The target is a HAD family phosphatase from Nitrososphaera sp.: MMIFDLHGTLVSFEIDYDRLRKELGANFNSDFTRIMESISKLGENDRKAAFAMLDDFELNSLDTLKIKDHARNVLEKARKKDYIICLVTLQGKKPTSEIMKRLEISNKFDYVVTRDDVVPRLEQISRCLKKFNVLGQDTLVIGDKAHDYHSASTLQCKAYLVRREGGIPFMSLGELQEII

The starting binder is a 126-residue nanobody: QVQLVESGGGPVEAGGSLRLSCAASGRTSSIYIMAWFRQAPGKEREFLSVLKWSDGSTSIADSVKGRFTMSRDPAKITVYLQMNGLKPEDTAVYYCAADFLRLQLNPRLASLYFDWGQGTQVTVSS

In silico complex, binder last:
């Protein structure tokens, strides 16, 4: 099984996080320096409203949407090898569906876990393992942040980051294409 | 974690033979594959051979095929590289590596492996 993160791993687009933090702070009269942590402290109605604001903000940021070099080839090669392919993301279901539609990659994934399903990356990866009854030692996780590696390692998965980060195993998408 | 320790390196005359050993310890039950690489000064690590632990089957790089063979001792959790017809061009540090991921990935790429030994020097004089 292969598990991919979306933003910063397979795709890129520019998000004005400073503007998003200001709009959330003004709307909920709180500090949103750590957006997801701050949202988790909101009451249920305010949390739903915050997620709706994130969805709109993410959807409105897609003018700069690009698929990363080699990402299509990696997904195609993994499909040809009959790997189970999962997507995990902290983006909302609506923006994720729109990204996959625009890039024509919706049919590359057997299972998709968004922030609307569960937020902690550990729980997102755990749902992929349970969904397909797959062991961590049969699973490769590809992300772009230290949290992707640490969450995967806790579940006994092999993991790489597509960018260099302080001693964590690195593999470019070009190298990943050659390993598959 | 798997710890790997290479041995059997040293000086040898051209045309000679050496047998390298790599002993594995720690979580050895998780080993799926073991491999030999080498690194000459100023060069990238070069793939030499890989062994699948479940059945002992091997694959050898074309550059050393017919001169190098890989084998194992399951009781000692050890792999070997038998090197015959050694040339000055074989002078390098020789590394053992291991991986646990059972997904069928390309084992020839050094970036696959997280567990590495310290290396053993082989020096072939003319």
């Amino acid at each position: 099984m292969m598990i991919f993160d979306l933003h910063g791993t397979l795709v890129s687009f520019e998000i004005d996080y400073d503007r998003l933090r200001k709009e959330l702070g003004a709307n909920f009269n709180s500090d949103f320096t750590r957006i997801m942590e701050s949202i988790s402290k909101l009451g249920e109605n305010d949390r739903k409203a915050a997620f709706a604001m994130l969805d709109d903000f993410e959807l409105n940021s897609l003018d700069t949407l690009k698929i990363k070099d080699h990402a299509r080839n990696v997904l195609e090669k993994a499909r040809k090898k009959d790997y189970i392919i999962c997507l995990v993301t902290l983006q909302g279901k609506k923006p994720t569906s729109e990204i996959m539609k625009r890039l024509e990659i919706s049919n590359k994934f057997d299972y998709v876990v968004t922030r609307d399903d569960v937020v902690p990356r550990l729980e997102q990866i755990s749902r992929c393992l349970k969904k397909f009854n797959v062991l961590g030692q049969d699973t490769l996780v590809i992300g772009d942040k230290a949290h992707d590696y640490h969450s995967a390692s806790t579940l006994q998965c092999k993991a790489y980051l597509v960018r260099r980060e302080g001693g964590i195993p690195f593999m470019s998408l070009g190298e990943l294409q050659e390993i598959i | 974690q798997v710890q790997l320790v290479e041995s059997g390196g040293g000086p040898v005359e051209a045309g000679g033979s050496l047998r390298l050993s790599c002993a594995a310890s720690g979580r050895t039950s998780s080993i799926y594959i073991m491999a030999w690489f080498r690194q000459a000064p100023g060069k990238e690590r070069e793939f030499l051979s890989v062994l699948k632990w479940s059945d002992g089957s091997t694959s050898i790089a074309d550059s050393v095929k017919g001169r190098f063979t890989m084998s194992r001792d399951p009781a000692k959790i050890t792999v070997y590289l038998q090197m015959n017809g050694l040339k000055p061009e074989d002078t390098a540090v020789y590394y053992c590596a291991a991986d646990f991921l059972r997904l069928q990935l390309n084992p020839r790429l050094a970036s696959l492996y997280f567990d590495w030994g310290q290396g053993t020097q082989v020096t072939v004089s003319s």

The nanobody's CDR3 loop lies against the target strand carrying Lys158 and Tyr160. It also reaches target loop residues Tyr83, Gln137 and Asp138, and the helix bearing Glu175 and Ile179. Numbering runs sequentially along each chain, without an antibody scheme.

All structures and outcomes here are computed predictions, untested by experiment. Each trial mutates the incumbent, the best binder so far.

## Trial 1: Two tryptophans

What happens with L105W and N106W, when binder Leu105 rests on target Ile179 and Ile180, and Asn106 shares a backbone hydrogen bond with Ile179? The predicted loss is large. No reliable binding pose emerges, perhaps because one or both rings crowd the site.

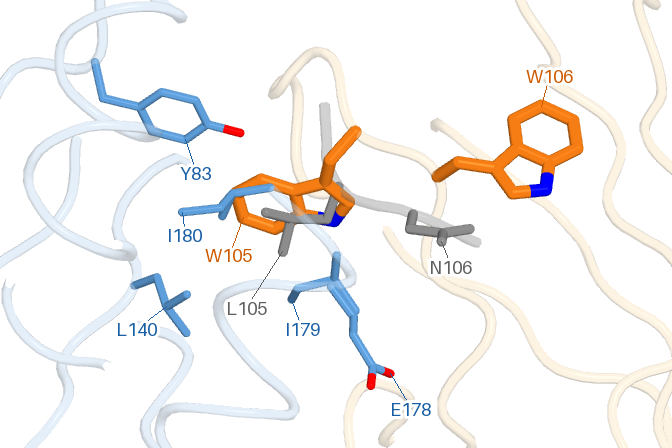
L105W and N106W near target Tyr83, Ile179 and Ile180, with old side chains gray, new ones orange and target residues blue. Throughout, dashed lines are the polar contacts of just the one model drawn; the text counts only contacts that most of the models share.

## Trial 2: Positions 102 and 112

Binder Arg102 touches target Asp138 and bonds to the Gln137 backbone, while binder Leu112 makes backbone hydrogen bonds to target Lys158 and Tyr160. How do R102L and L112V fare? They are predicted to impair binding severely, leaving the nanobody's placement uncertain. Either mutation could be responsible.

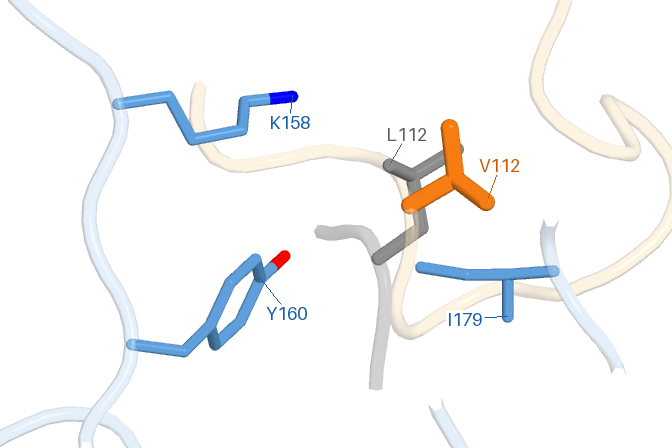
L112V beside target Lys158, Tyr160 and Ile179.

## Trial 3: Lysine and methionine

What about R102K, beside target Asp138, with L109M, where leucine lies against target Glu178 and Ile179? Predicted binding is about the same, and the incumbent stays. Lys102 only grazes target Gln137 and Asp138, while Met109 adds contact with Glu175. Keeping the positive charge may be what makes lysine tolerable.

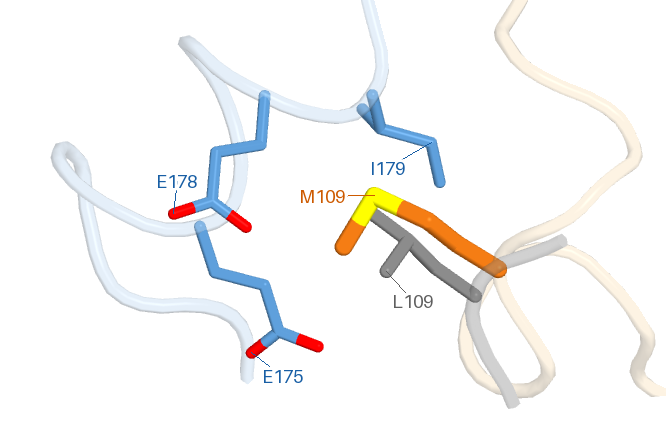
L109M with target Glu175, Glu178 and Ile179.

## Trial 4: Moving an arginine

R102L removes the arginine next to target Asp138, and Q104R puts one where glutamine makes a backbone hydrogen bond to target Tyr83. What does the move do? This variant is predicted to bind far more weakly and has no convincing pose. Suspicion falls on R102L, shared with trial 2, though neither trial isolates it.

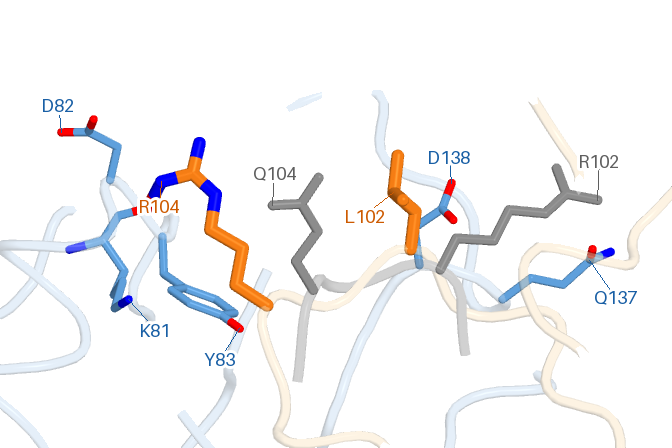
Q104R and R102L near target Asp82, Tyr83, Gln137 and Asp138.

## Trial 5: A ring at 102

How does R102Y alone do, replacing the arginine that meets target Gln137 and Asp138? It is expected to hurt badly, and the complex cannot be modelled with confidence. With lysine tolerated, the likely explanation is a preference for a flexible, positive side chain beside the target's aspartate.

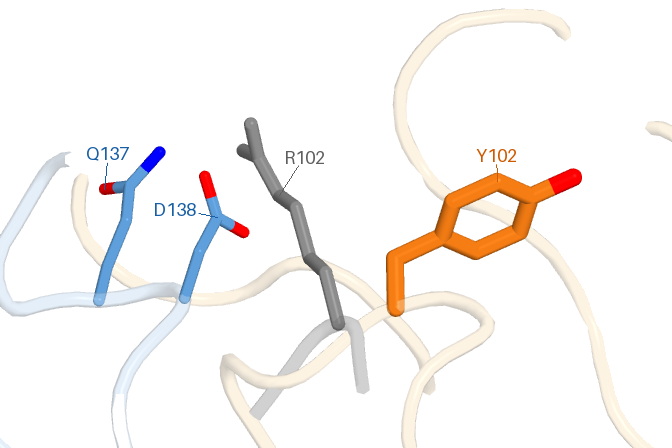
R102Y next to target Gln137 and Asp138.

## Trial 6: Histidine by the helix

Binder Leu109 leans on target Glu178 and Ile179, so what comes of L109H? The result is a predicted gain, and this becomes the incumbent. His109 touches the same residues, so the contacts do not explain the difference. A polar ring may better suit the acidic surroundings.

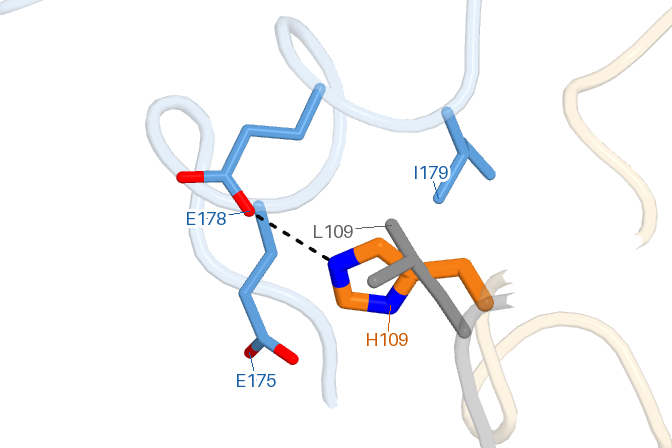
L109H alongside target Glu175, Glu178 and Ile179.

## Trial 7: One larger, one smaller

Binder Phe100 contacts target Gln137, Cys157 and Lys158, and binder Leu112 has backbone bonds to target Lys158 and Tyr160. What do F100W and L112V bring? They are predicted to improve binding, and both carry forward. Trp100 touches Gln137 and Lys158, and Val112 keeps only the Lys158 bond, which offers no obvious reason for a gain. Valine's acceptance here further implicates R102L in trial 2.

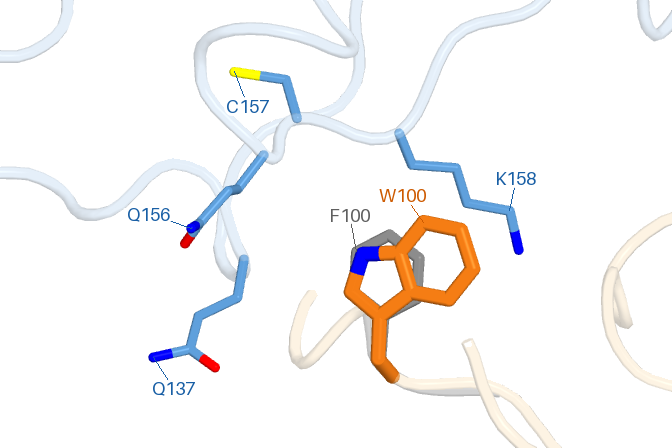
F100W with target Gln137, Cys157 and Lys158.

## Trial 8: Two valines

Binder Leu101 sits against target Asp138, Thr139, Leu140 and Lys158, whereas binder Tyr113 just brushes that lysine. What follows from L101V and Y113V? A large loss is predicted, with no dependable pose. Valine's branching near the backbone might disturb the loop at either position.

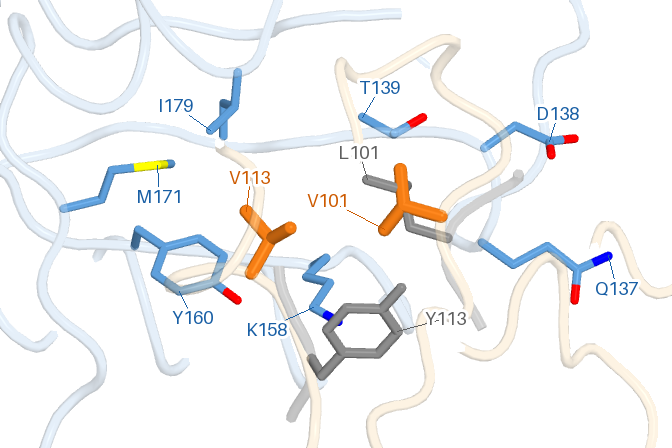
L101V and Y113V near target Asp138, Thr139, Lys158 and Tyr160.

## Trial 9: Isoleucine and tyrosine

How do H109I and F114Y compare with a histidine touching target Ile179 and a phenylalanine against target Lys158, Tyr160 and Pro169? The pair is predicted to bind more weakly. Ile109 adds contact with target Glu178 and Tyr114 bonds to the target's Ala159 backbone, but binder Leu105 loses touch with Ile180. An extra hydrogen bond does not guarantee a gain.

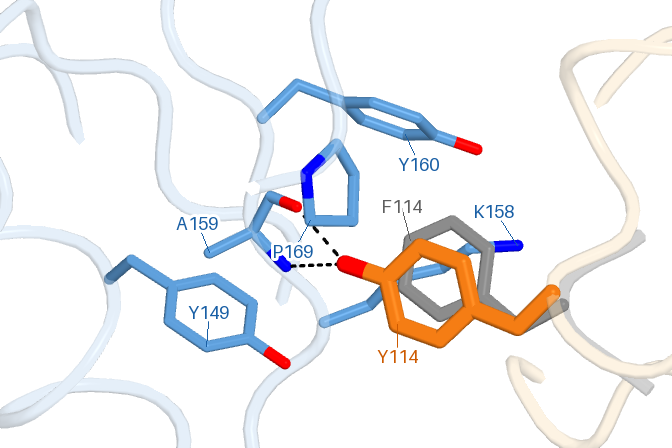
F114Y among target Lys158, Ala159, Tyr160 and Pro169.

## Trial 10: Proline at 111

Binder Ser111 hydrogen-bonds to target Glu175 and has a backbone bond to Tyr160. What does S111P change? It is expected to hurt. The Tyr160 bond survives but the Glu175 bond disappears, suggesting that the serine hydroxyl matters, although proline's rigidity could also contribute.

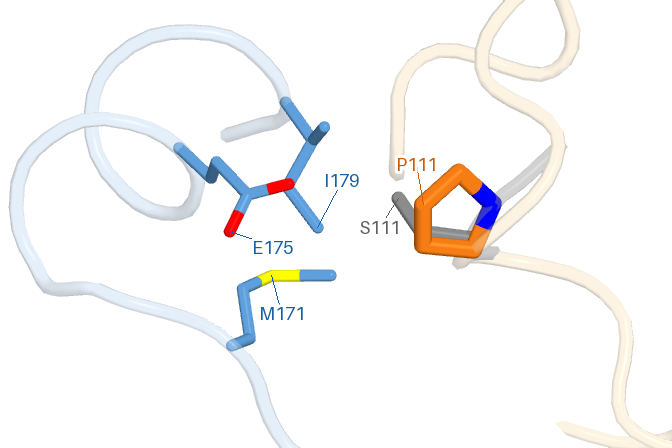
S111P beside target Met171, Glu175 and Ile179.

## Trial 11: Around the lysine

Target Lys158 forms a salt bridge with binder Asp99 and a backbone hydrogen bond with binder Val112. What is the effect of D99A with V112W? Predicted binding falls sharply, and no trustworthy pose remains. The lost charge pair, the added bulk or both could be the cause.

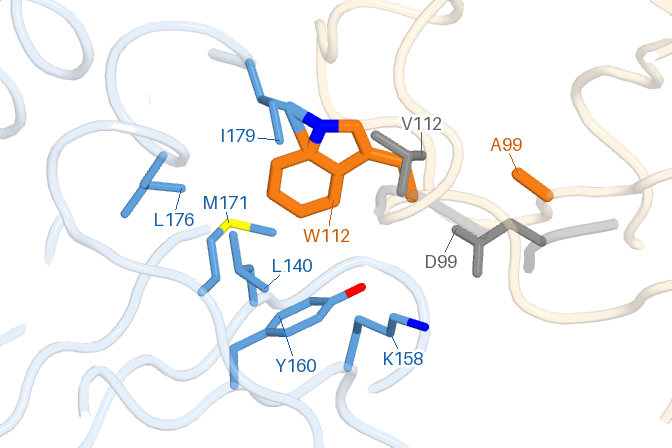
V112W and D99A near target Leu140, Lys158, Tyr160 and Ile179.

## Trial 12: An amide at 101

What if L101N replaces the leucine lying against target Asp138, Thr139, Leu140 and Lys158? The mutant is predicted to bind more tightly and becomes the incumbent. Asn101 hydrogen-bonds to the target backbone at Gln137 and Thr139 and still touches Lys158, which binder Leu105 now also reaches. The amide probably satisfies backbone groups that leucine could only cover.

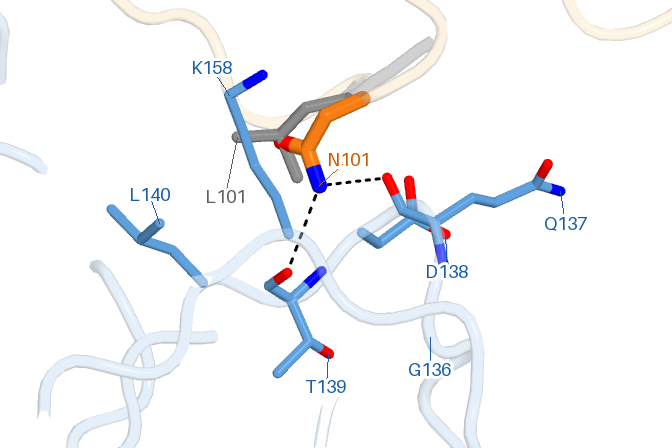
L101N with target Gln137, Thr139 and Lys158.

## Trial 13: Serine and phenylalanine

Binder Asn101 holds those backbone bonds, and binder Leu103 rests on target Tyr83 and Leu140. Where do N101S and L103F lead? Together they are expected to help, and both are kept. Ser101 gives up the bonds but stays against Lys158. Phe103 spreads across target Met1, Met2, Tyr83, Asp138, Thr139 and Leu140, and pairs its backbone with that of Gln137.

Elsewhere, binder Leu105 leaves target Leu140, and Val112 leaves target Ile179. The ring's broad contact plausibly outweighs these losses, perhaps with the smaller serine making room, but the two effects cannot be separated.

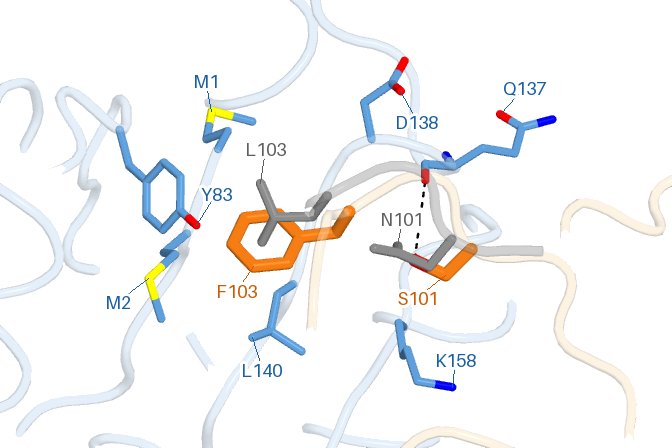
L103F and N101S among target Met1, Met2, Tyr83, Leu140 and Lys158.

## Trial 14: Positions 101 and 112

Binder Ser101 touches target Lys158, and Val112 makes a backbone bond to it. How does the site take S101W and V112Q? The outcome is a heavy predicted loss, without a credible pose. Tryptophan may be too big here, though the glutamine could also be at fault.

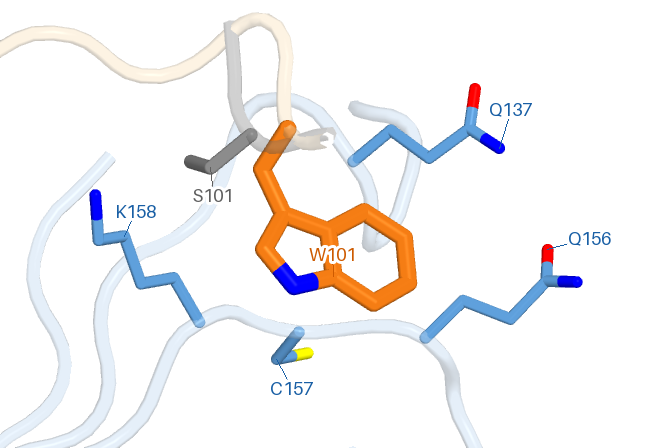
S101W beside target Gln137, Cys157 and Lys158.

## Trial 15: Two starting residues

What happens when W100F and F103L replace the tryptophan on target Lys158 and the phenylalanine spanning the target's Met1, Tyr83 and Leu140 patch? Binding is predicted to be much weaker. Phe100 merely skims target Gln137. Leu103 retains several neighbors and reaches Lys158, but loses Met1, Met2 and the Gln137 bond. Reduced coverage at either position could explain the drop, even though binder Val112 regains target Ile179.

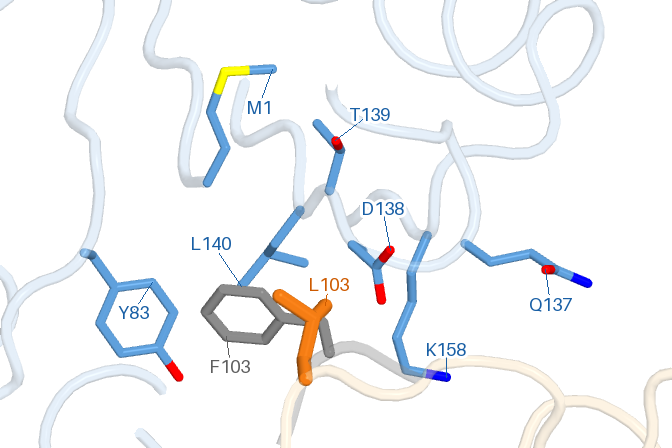
F103L near target Met1, Tyr83, Gln137 and Leu140.

## Trial 16: A charge at 103

Binder Phe103 touches acidic target Asp138 as well as that largely hydrophobic patch. What does F103R do? It is predicted to impair binding greatly. Arg103 keeps only target Tyr83 and Asp138, which suggests that covering the nonpolar surface matters more here than offering an opposite charge.

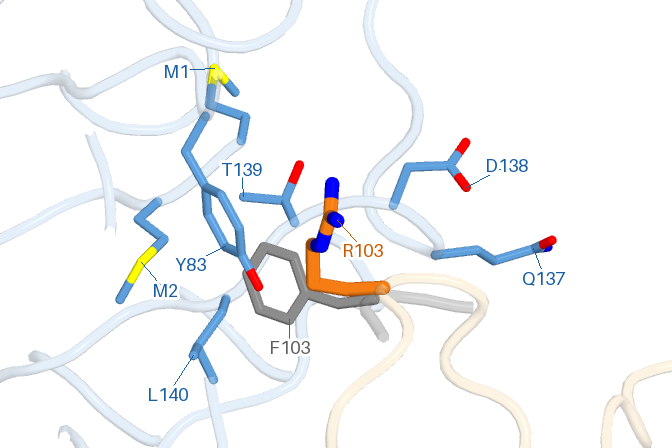
F103R with target Met1, Met2, Tyr83, Asp138 and Leu140.

## Trial 17: Tryptophan at 105

How does L105W fare alone, with the leucine now against target Lys158, Ile179 and Ile180? Predicted binding is essentially unchanged, so the incumbent stays. Trp105 adds target Leu140, Tyr160 and Met171, but binder Phe103 loses target Met1, possibly offsetting the benefit. This hints that N106W was the trouble in trial 1, although the surrounding loop has since changed.

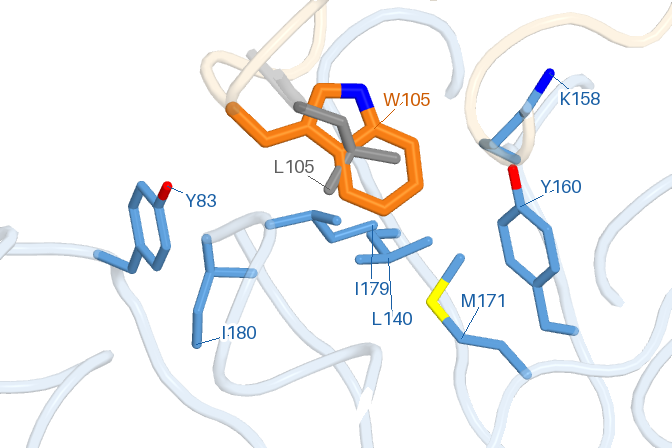
L105W among target Leu140, Tyr160, Met171 and Ile179.

## What the predictions favor

The best design comes from trial 13 and is predicted to bind far more tightly than the start. It carries F100W, L101S, L103F, L109H and L112V: QVQLVESGGGPVEAGGSLRLSCAASGRTSSIYIMAWFRQAPGKEREFLSVLKWSDGSTSIADSVKGRFTMSRDPAKITVYLQMNGLKPEDTAVYYCAADWSRFQLNPRHASVYFDWGQGTQVTVSS

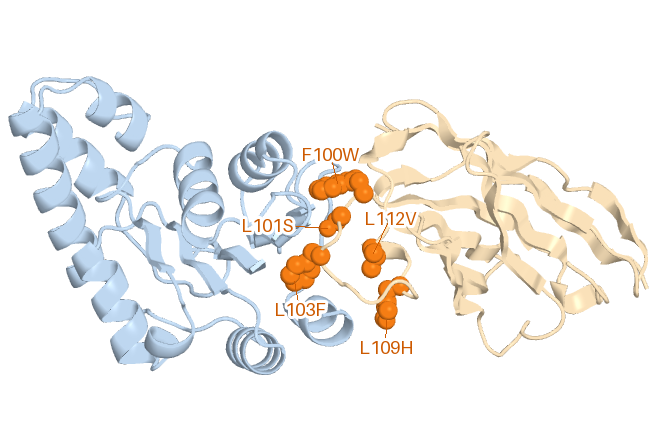
The final complex, with the target pale blue, the binder pale orange and side chains that differ from the start as orange spheres.

CDR3 carries the modelled interface. Around target Lys158, the predictions favor a binder with acidic Asp99, aromatic Trp100 and Phe114, and compact Val112. Near target Gln137 and Asp138, they favor a small polar residue at binder position 101 and a positive one at 102. Position 103 does best with phenylalanine covering target Met1, Met2, Tyr83 and Leu140.

Along the target helix, the preferred binder has a hydrophobic residue at 105, Asn106 with its backbone bond, histidine at 109, and the Ser111 hydroxyl for target Glu175.

The clearest things to avoid are an uncharged replacement at 102, arginine at 103 and proline at 111. Tryptophan at 101, 106 or 112 and removal of the charge at 99 also look risky, though that evidence comes only from paired mutations.